The site on the tellurite resistance protein TerB from Robiginitomaculaceae posed a mixed chemical problem. A binder had to cover hydrophobic side chains on neighbouring helices, satisfy the exposed backbone of a loop, and accommodate both acidic and basic residues around them.

Target sequence: MPKLTLDDILTPLAITVIIDEKVPDPEMWSFIEQGLGLAELFGIKGLKPKDLKNWYFEHADEMKKKLSSSRKNTYILRVLTRFKEDIEIENVFDAMVAISVSDKEFHIDESELIRSAANIWGFQRPPIKVTKK

Starting minibinder, 71 residues: MRIKKRKLTKKELKKFKKIYKKFKKKYNLDIDEEVFLRIAQNIIEWIENGYPIYNPILKDLEKEVKKVLKQ

Structure prediction before any mutation:
Amino acid sequence: MPKLTLDDILTPLAITVIIDEKVPDPEMWSFIEQGLGLAELFGIKGLKPKDLKNWYFEHADEMKKKLSSSRKNTYILRVLTRFKEDIEIENVFDAMVAISVSDKEFHIDESELIRSAANIWGFQRPPIKVTKK
Amino acid sequence: MRIKKRKLTKKELKKFKKIYKKFKKKYNLDIDEEVFLRIAQNIIEWIENGYPIYNPILKDLEKEVKKVLKQ
Repeated sequence: MPKLTLDDILTPLAITVIIDEKVPDPEMWSFIEQGLGLAELFGIKGLKPKDLKNWYFEHADEMKKKLSSSRKNTYILRVLTRFKEDIEIENVFDAMVAISVSDKEFHIDESELIRSAANIWGFQRPPIKVTKK
Repeated sequence: MRIKKRKLTKKELKKFKKIYKKFKKKYNLDIDEEVFLRIAQNIIEWIENGYPIYNPILKDLEKEVKKVLKQ
């Protein structure tokens, strides 16, 4: 079995933040919270919130370049297909959704990333509630 | 809630393996054949239930899957 790295685990969560086209504090804290939980679940121990924050800003420019390039959709597909086990997929998807809804002004049912993940992983539809604005 | 996947026929499987090779080259995909075939099964269910496909690479795959299903 190919071993999932920290980069493999955090990248789908980070691109969820980036694709929201802003980095508001709620999404960054949700990324950290969800990332710590997933890393623990996948056997990576000893991480602190500052490690994930540092990881995010160390990698952010590269991820943004890929997401704004003509290879964006190939990149997204590669990022999401690193996960093969149902339990991994379910937990990563839940984390991505949690990040997406942390900014209550975002309509998750309109998110192309979440809908693409549902397509790729075979979720019927994300259980997303649109909050009034 | 994961979608229910039907079993691929031997004929469908053979055709989807050819499509995998085409897509791997076309999009420079770094994914296993098994993963690609699972995605293709998901697309069959999305087509049969009338659900939209949002990812552009998967929209391209949808076209190929529809050709296979009409044969």

All structures and outcomes here were computed predictions, and none was checked by experiment. Mutations were always in the binder, and every residue named from R71 upward belongs to the target. Each mutant was built on the best design so far, initially the starting one, and compared with it.

## Mutant 1: R38→E, N42→G

R38 formed a salt bridge with target D86 and a hydrogen bond to the K84 backbone, while N42 bonded to the I120 backbone and touched G122. According to the prediction, the mutant bound about as well as the starting design, which was retained. Neither new residue held a steady contact, but binder N28 reached R71 and W46 reached G122, perhaps compensating.

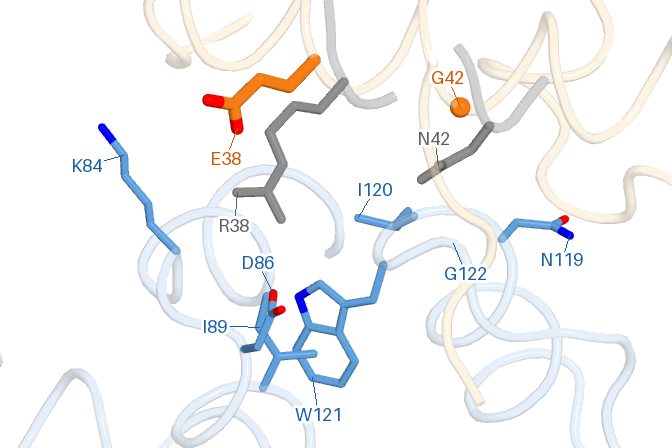
R38→E and N42→G near target K84, D86 and I120, with old side chains gray, new ones orange and target residues blue. In every panel, a dashed line is a polar contact in that particular model; the text goes by what most predictions agree on, which may be fewer bonds.

## Mutant 2: R2→E, I39→Y, P52→D

R2 paired with target D86, hydrogen-bonded to the W121 backbone and lay against F123; I39 touched I120, and P52 grazed N119. With these mutations installed, the binder was predicted to be inferior. It could not be placed reliably. Repulsion between E2 and D86 was plausible, though the other mutations may have contributed.

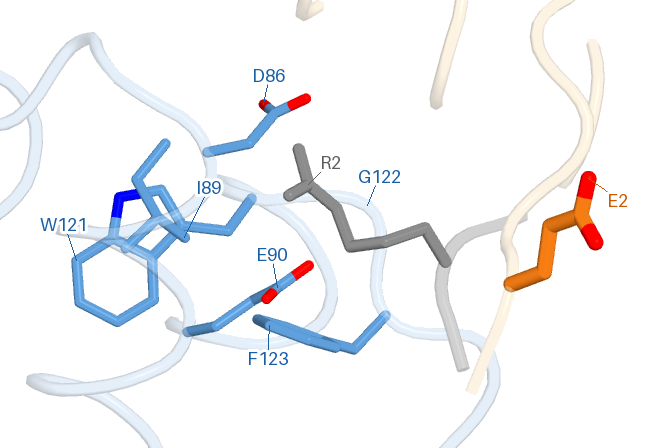
R2→E overlaid on the earlier pose, near target D86, E90 and W121.

## Mutant 3: P52→I

P52, in a binder loop, made only glancing contact with target N119. The computed binding verdict on isoleucine was unfavorable. I52 gained a backbone hydrogen bond to N119 and touched V130, so the contacts did not explain the loss. Proline's rigidity may have helped shape the loop.

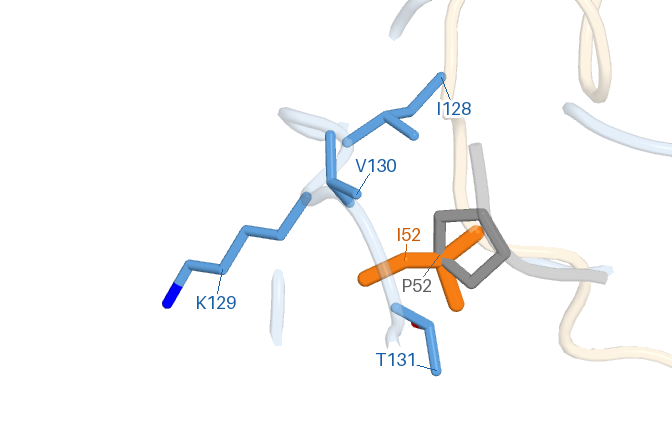
P52→I beside target I128, K129 and V130.

## Mutant 4: R2→M, L58→W

R2 held the salt bridge to target D86, and L58, in binder helix 3, rested on N119 and I120. This mutant was expected to fall far short of the starting design in binding. No dependable pose emerged. Methionine removed the charge and tryptophan may have been too bulky, but their effects could not be separated.

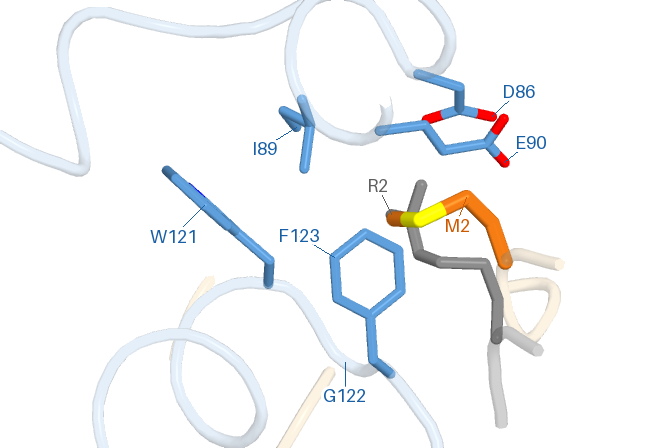
R2→M near target D86, I89 and F123.

## Mutant 5: W46→F

W46, in binder helix 2, covered target A118, N119, F123 and Q124. Predicted binding improved, and this mutant became the best design so far. F46 sat against N119 and G122. The smaller ring probably fitted better where the target helix turned into a loop, despite touching fewer residues.

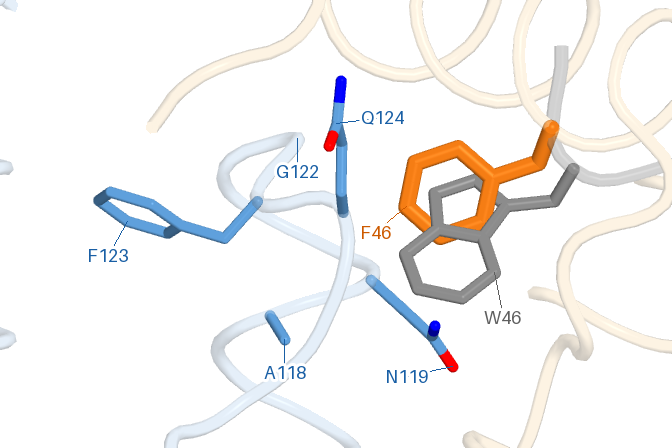
W46→F beside target N119, G122 and F123.

## Mutant 6: F46→Y, I53→E

F46 lay on target N119 and G122, while loop residue I53 only brushed N119. According to the prediction, the mutant bound far worse than the best design so far. Y46 hydrogen-bonded to the A118 and F123 backbones and E53 to N119, but binder P52 lost a backbone bond to N119 and Y51 left Q124. The new bonds may not have repaid the cost of stripping water from polar groups.

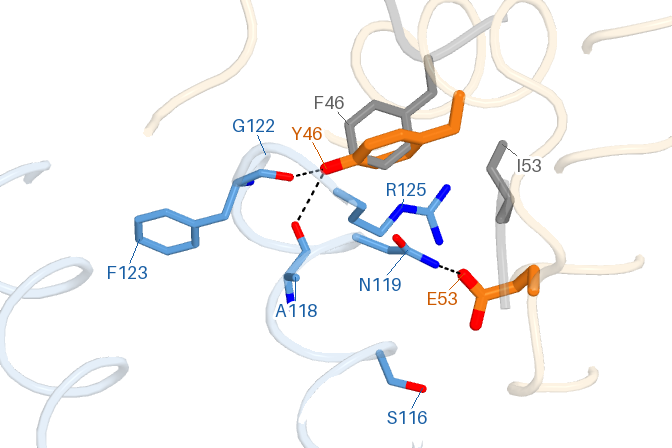
F46→Y and I53→E near target A118, N119, F123 and R125.

## Mutant 7: L29→I, I31→V, D32→E

In the loop after binder helix 1, L29 skimmed target T74 and L77, I31 touched T81, and D32 paired with K84. With all three mutations installed, the modelled binder was about equivalent, and they were not kept. I29 and V31 both contacted L77, while the T81 contact and salt bridge survived. These conservative changes apparently preserved the local chemistry.

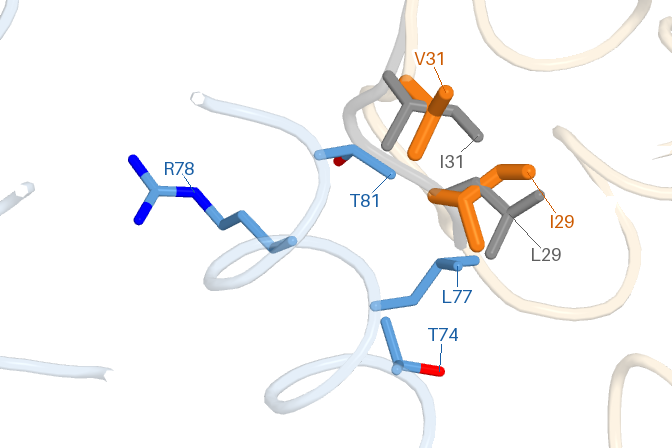
L29→I and I31→V beside target T74, L77 and T81.

## Mutant 8: D30→E, L58→R

Loop residue D30 rested against target R78, and L58 against N119 and I120. The predicted binding verdict was strongly unfavorable. The binder's position became uncertain. Forcing a charge against hydrophobic I120 was a likelier cause than lengthening an acid, although neither mutation was tested alone.

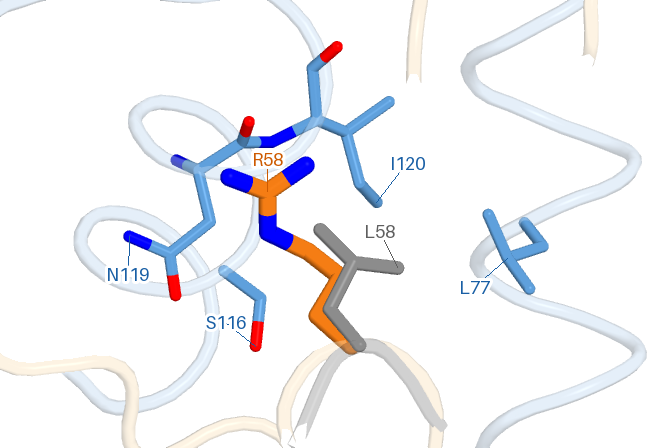
L58→R overlaid on the earlier pose, near target L77, N119 and I120.

## Mutant 9: Y27→R, F46→Y

Y27, in binder helix 1, hydrogen-bonded through its backbone to target T74, and F46 touched N119 and G122. Given these mutations, binding was expected to fall far below that of the best design so far. There was no trustworthy pose to interpret. Losing the ring at 27 might have unsettled the binder, or the hydroxyl at 46 might have been costly to bury.

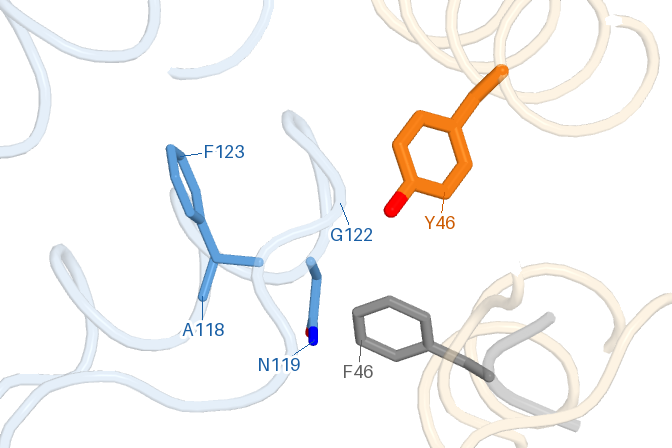
F46→Y overlaid on the earlier pose, near target A118, N119 and G122.

## Mutant 10: L29→I, D32→N, Y54→R

L29 grazed target T74 and L77, D32 paired with K84, and Y54 lay along R115 with its backbone bonded to N119. Modelled binding was impaired. I29 reached L77, N32 gave up the salt bridge, and R54 paired with E112 but sat close to positive R115. That repulsion may have disturbed the loop, since binder N55 also lost hold of S116 and N119.

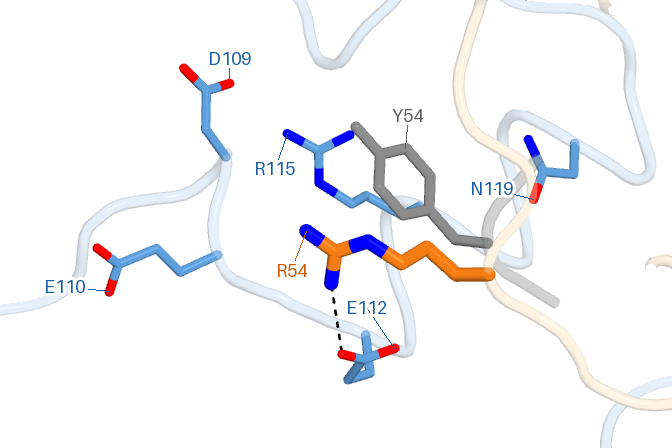
Y54→R near target E112, R115 and N119.

## Mutant 11: N28→H, I39→V

Loop residue N28 scarcely reached target R71 and T74, while I39, in helix 2, contacted I120. According to the prediction, the mutant bound better, and both mutations were carried forward. H28 lay against R71 and hydrogen-bonded to it, whereas V39 only brushed T81 and I120. Binder I31 shifted from T81 to L77 and R78, and D32 lost its salt bridge. Either the R71 contact or this repacking could have supplied the gain.

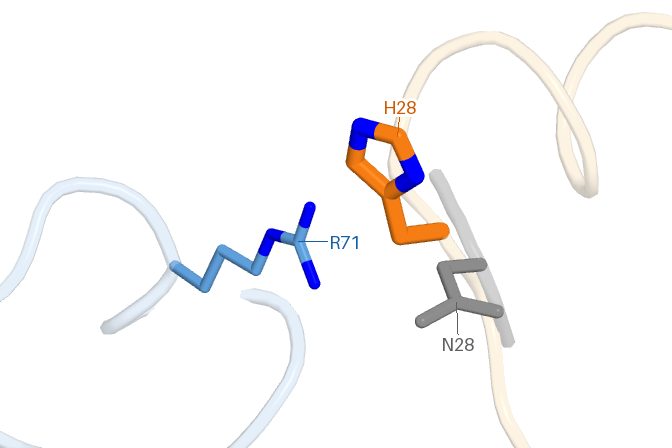
N28→H beside target R71.

## Mutant 12: R2→L, Y51→G

R2 bonded to target D86 and the W121 backbone and touched I89, G122 and F123; Y51 leaned on Q124. With both replaced, the computed binder was inferior. L2 still contacted D86, E90, W121 and F123 but made neither polar bond, and G51 had no lasting contact. Hydrophobic bulk probably could not replace arginine, though glycine may also have loosened its own loop.

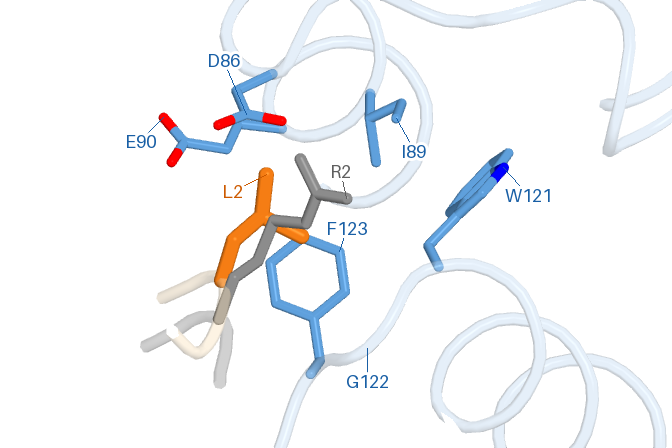
R2→L among target D86, E90, W121 and F123.

## Mutant 13: V35→E

V35, in binder helix 2, touched target T81. The predicted binding verdict was neutral, so valine stayed. E35 also touched T81, suggesting that this position was exposed enough to tolerate a charge.

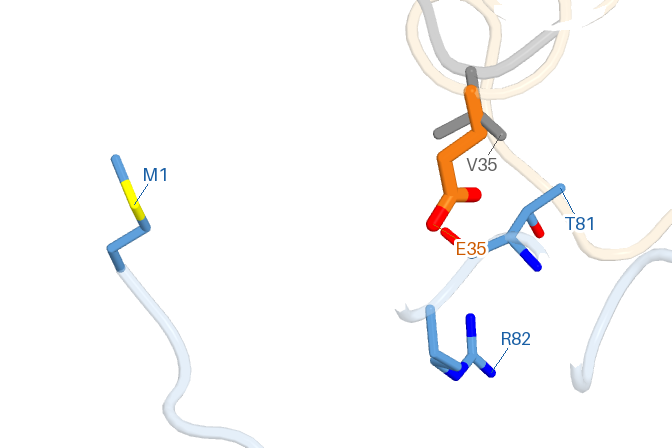
V35→E near target T81 and R82.

## Mutant 14: F46→Y, P52→V, Y54→M

F46 contacted target N119 and G122, the P52 and Y54 backbones bonded to N119, and Y54 also lay on R115. The mutant was expected to fall short of the best design so far in binding. All those contacts persisted, and Y46 added hydrogen bonds to the A118 and F123 backbones, so contacts alone gave no explanation. A buried hydroxyl or a more flexible loop could have been responsible.

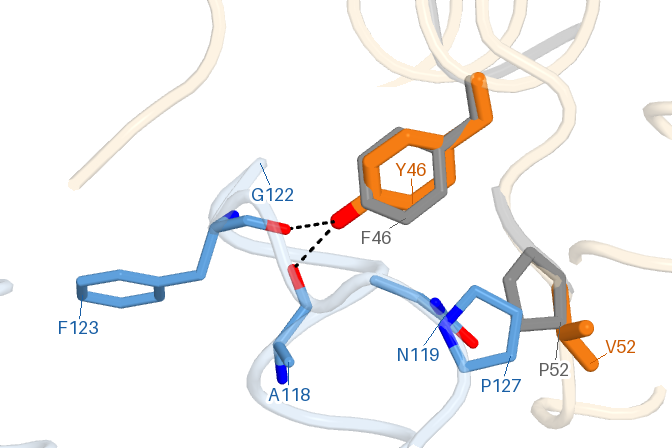
F46→Y and P52→V near target A118, N119 and F123.

## Mutant 15: I3→F, V35→E, N55→E

I3 paired backbone to backbone with target G122 and touched Q124, V35 touched T81, and N55 hydrogen-bonded to S116 and, through its backbone, N119. Predicted binding improved, and all three mutations were kept. F3 preserved the contacts of I3, E35 formed a salt bridge with R78, and E55 retained the N119 bond while only resting on S116. Because V35→E alone had been neutral, the gain probably required at least one of the other mutations.

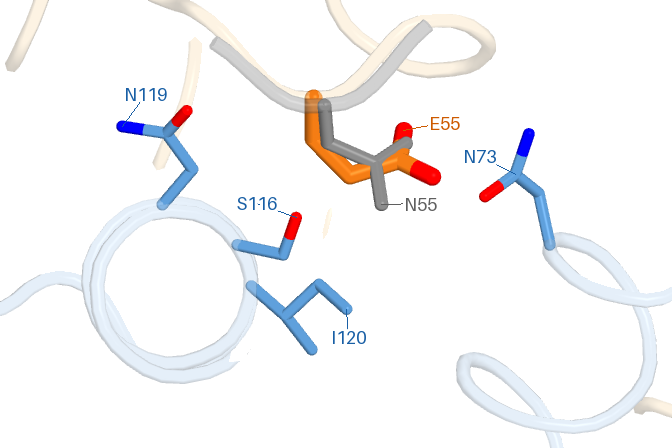
N55→E near target N73, S116 and N119.

## Mutant 16: I53→V

I53 lay at the fringe of target N119. According to the prediction, the mutant bound much like the best design so far, and it was not adopted. V53 was equally peripheral, so the lost carbon likely mattered little.

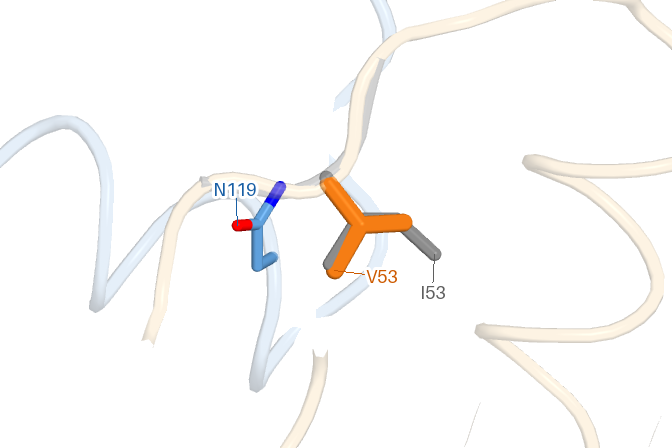
I53→V beside target N119.

## Mutant 17: H28→Y, N42→S, E55→W

H28 rested on target R71, N42 bonded to the I120 backbone, and E55 touched S116 and bonded through its backbone to N119. With these mutations installed, the binder was predicted to be inferior. Y28 stayed on R71, S42 switched to the N119 and G122 backbones, and W55 spread over N73, I76 and I120 and hydrogen-bonded to S116. The large ring may have displaced the loop, since its backbone bond to N119 vanished and binder P56 left N73.

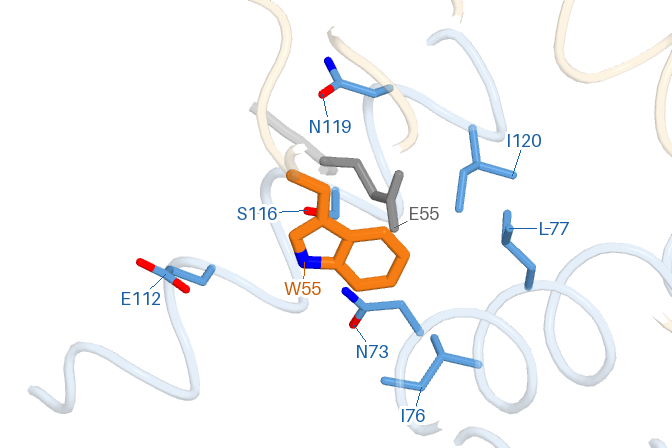
E55→W among target N73, I76, S116 and I120.

## The final design and what the target favored

The overall best was mutant 15, carrying I3→F, N28→H, V35→E, I39→V, W46→F and N55→E. It was predicted to bind far better than the starting design, with a confidently modelled interface.

Final sequence: MRFKKRKLTKKELKKFKKIYKKFKKKYHLDIDEEEFLRVAQNIIEFIENGYPIYEPILKDLEKEVKKVLKQ

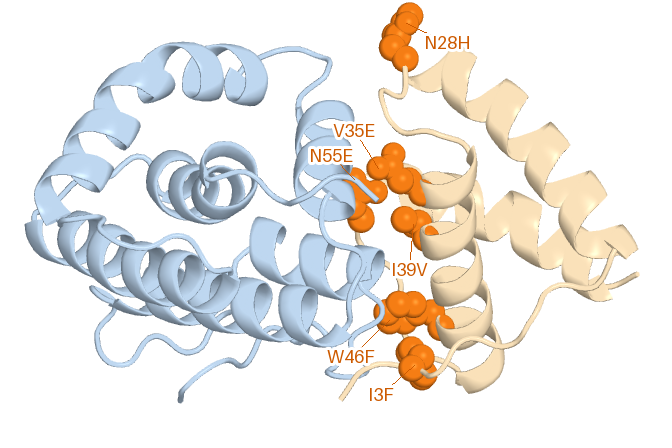
The final complex, with the target pale blue, the binder pale orange and side chains that differ from the start as orange spheres.

The predictions favored a binder centred on target N119 through Q124. The backbones of binder M1 and F3 paired with the target loop, and those of P52, Y54 and E55 bonded to N119. Phenylalanine at 46 was the only improvement isolated by a single mutation, and proline was preferred to isoleucine at 52. Evidence from combined mutations also favored arginine at 2 for target D86, leucine at 58 against I120, and tyrosines at 51 and 54 against Q124 and R115. Along the basic edge, the favored design set histidine at 28 against target R71 and acids at 30 and 35 against R78.

Positions 38 and 42 together, and conservative changes at 29, 31, 32 and 53, showed room for variation. The predictions disfavored mutants that removed the positive charge at 2, put tryptophan or arginine at 58, placed tyrosine at 46 or tryptophan at 55, or set arginine beside target R115, though each came with other mutations. They generally favored close-fitting side chains and intact backbone bonds over added bulk or extra polar contacts.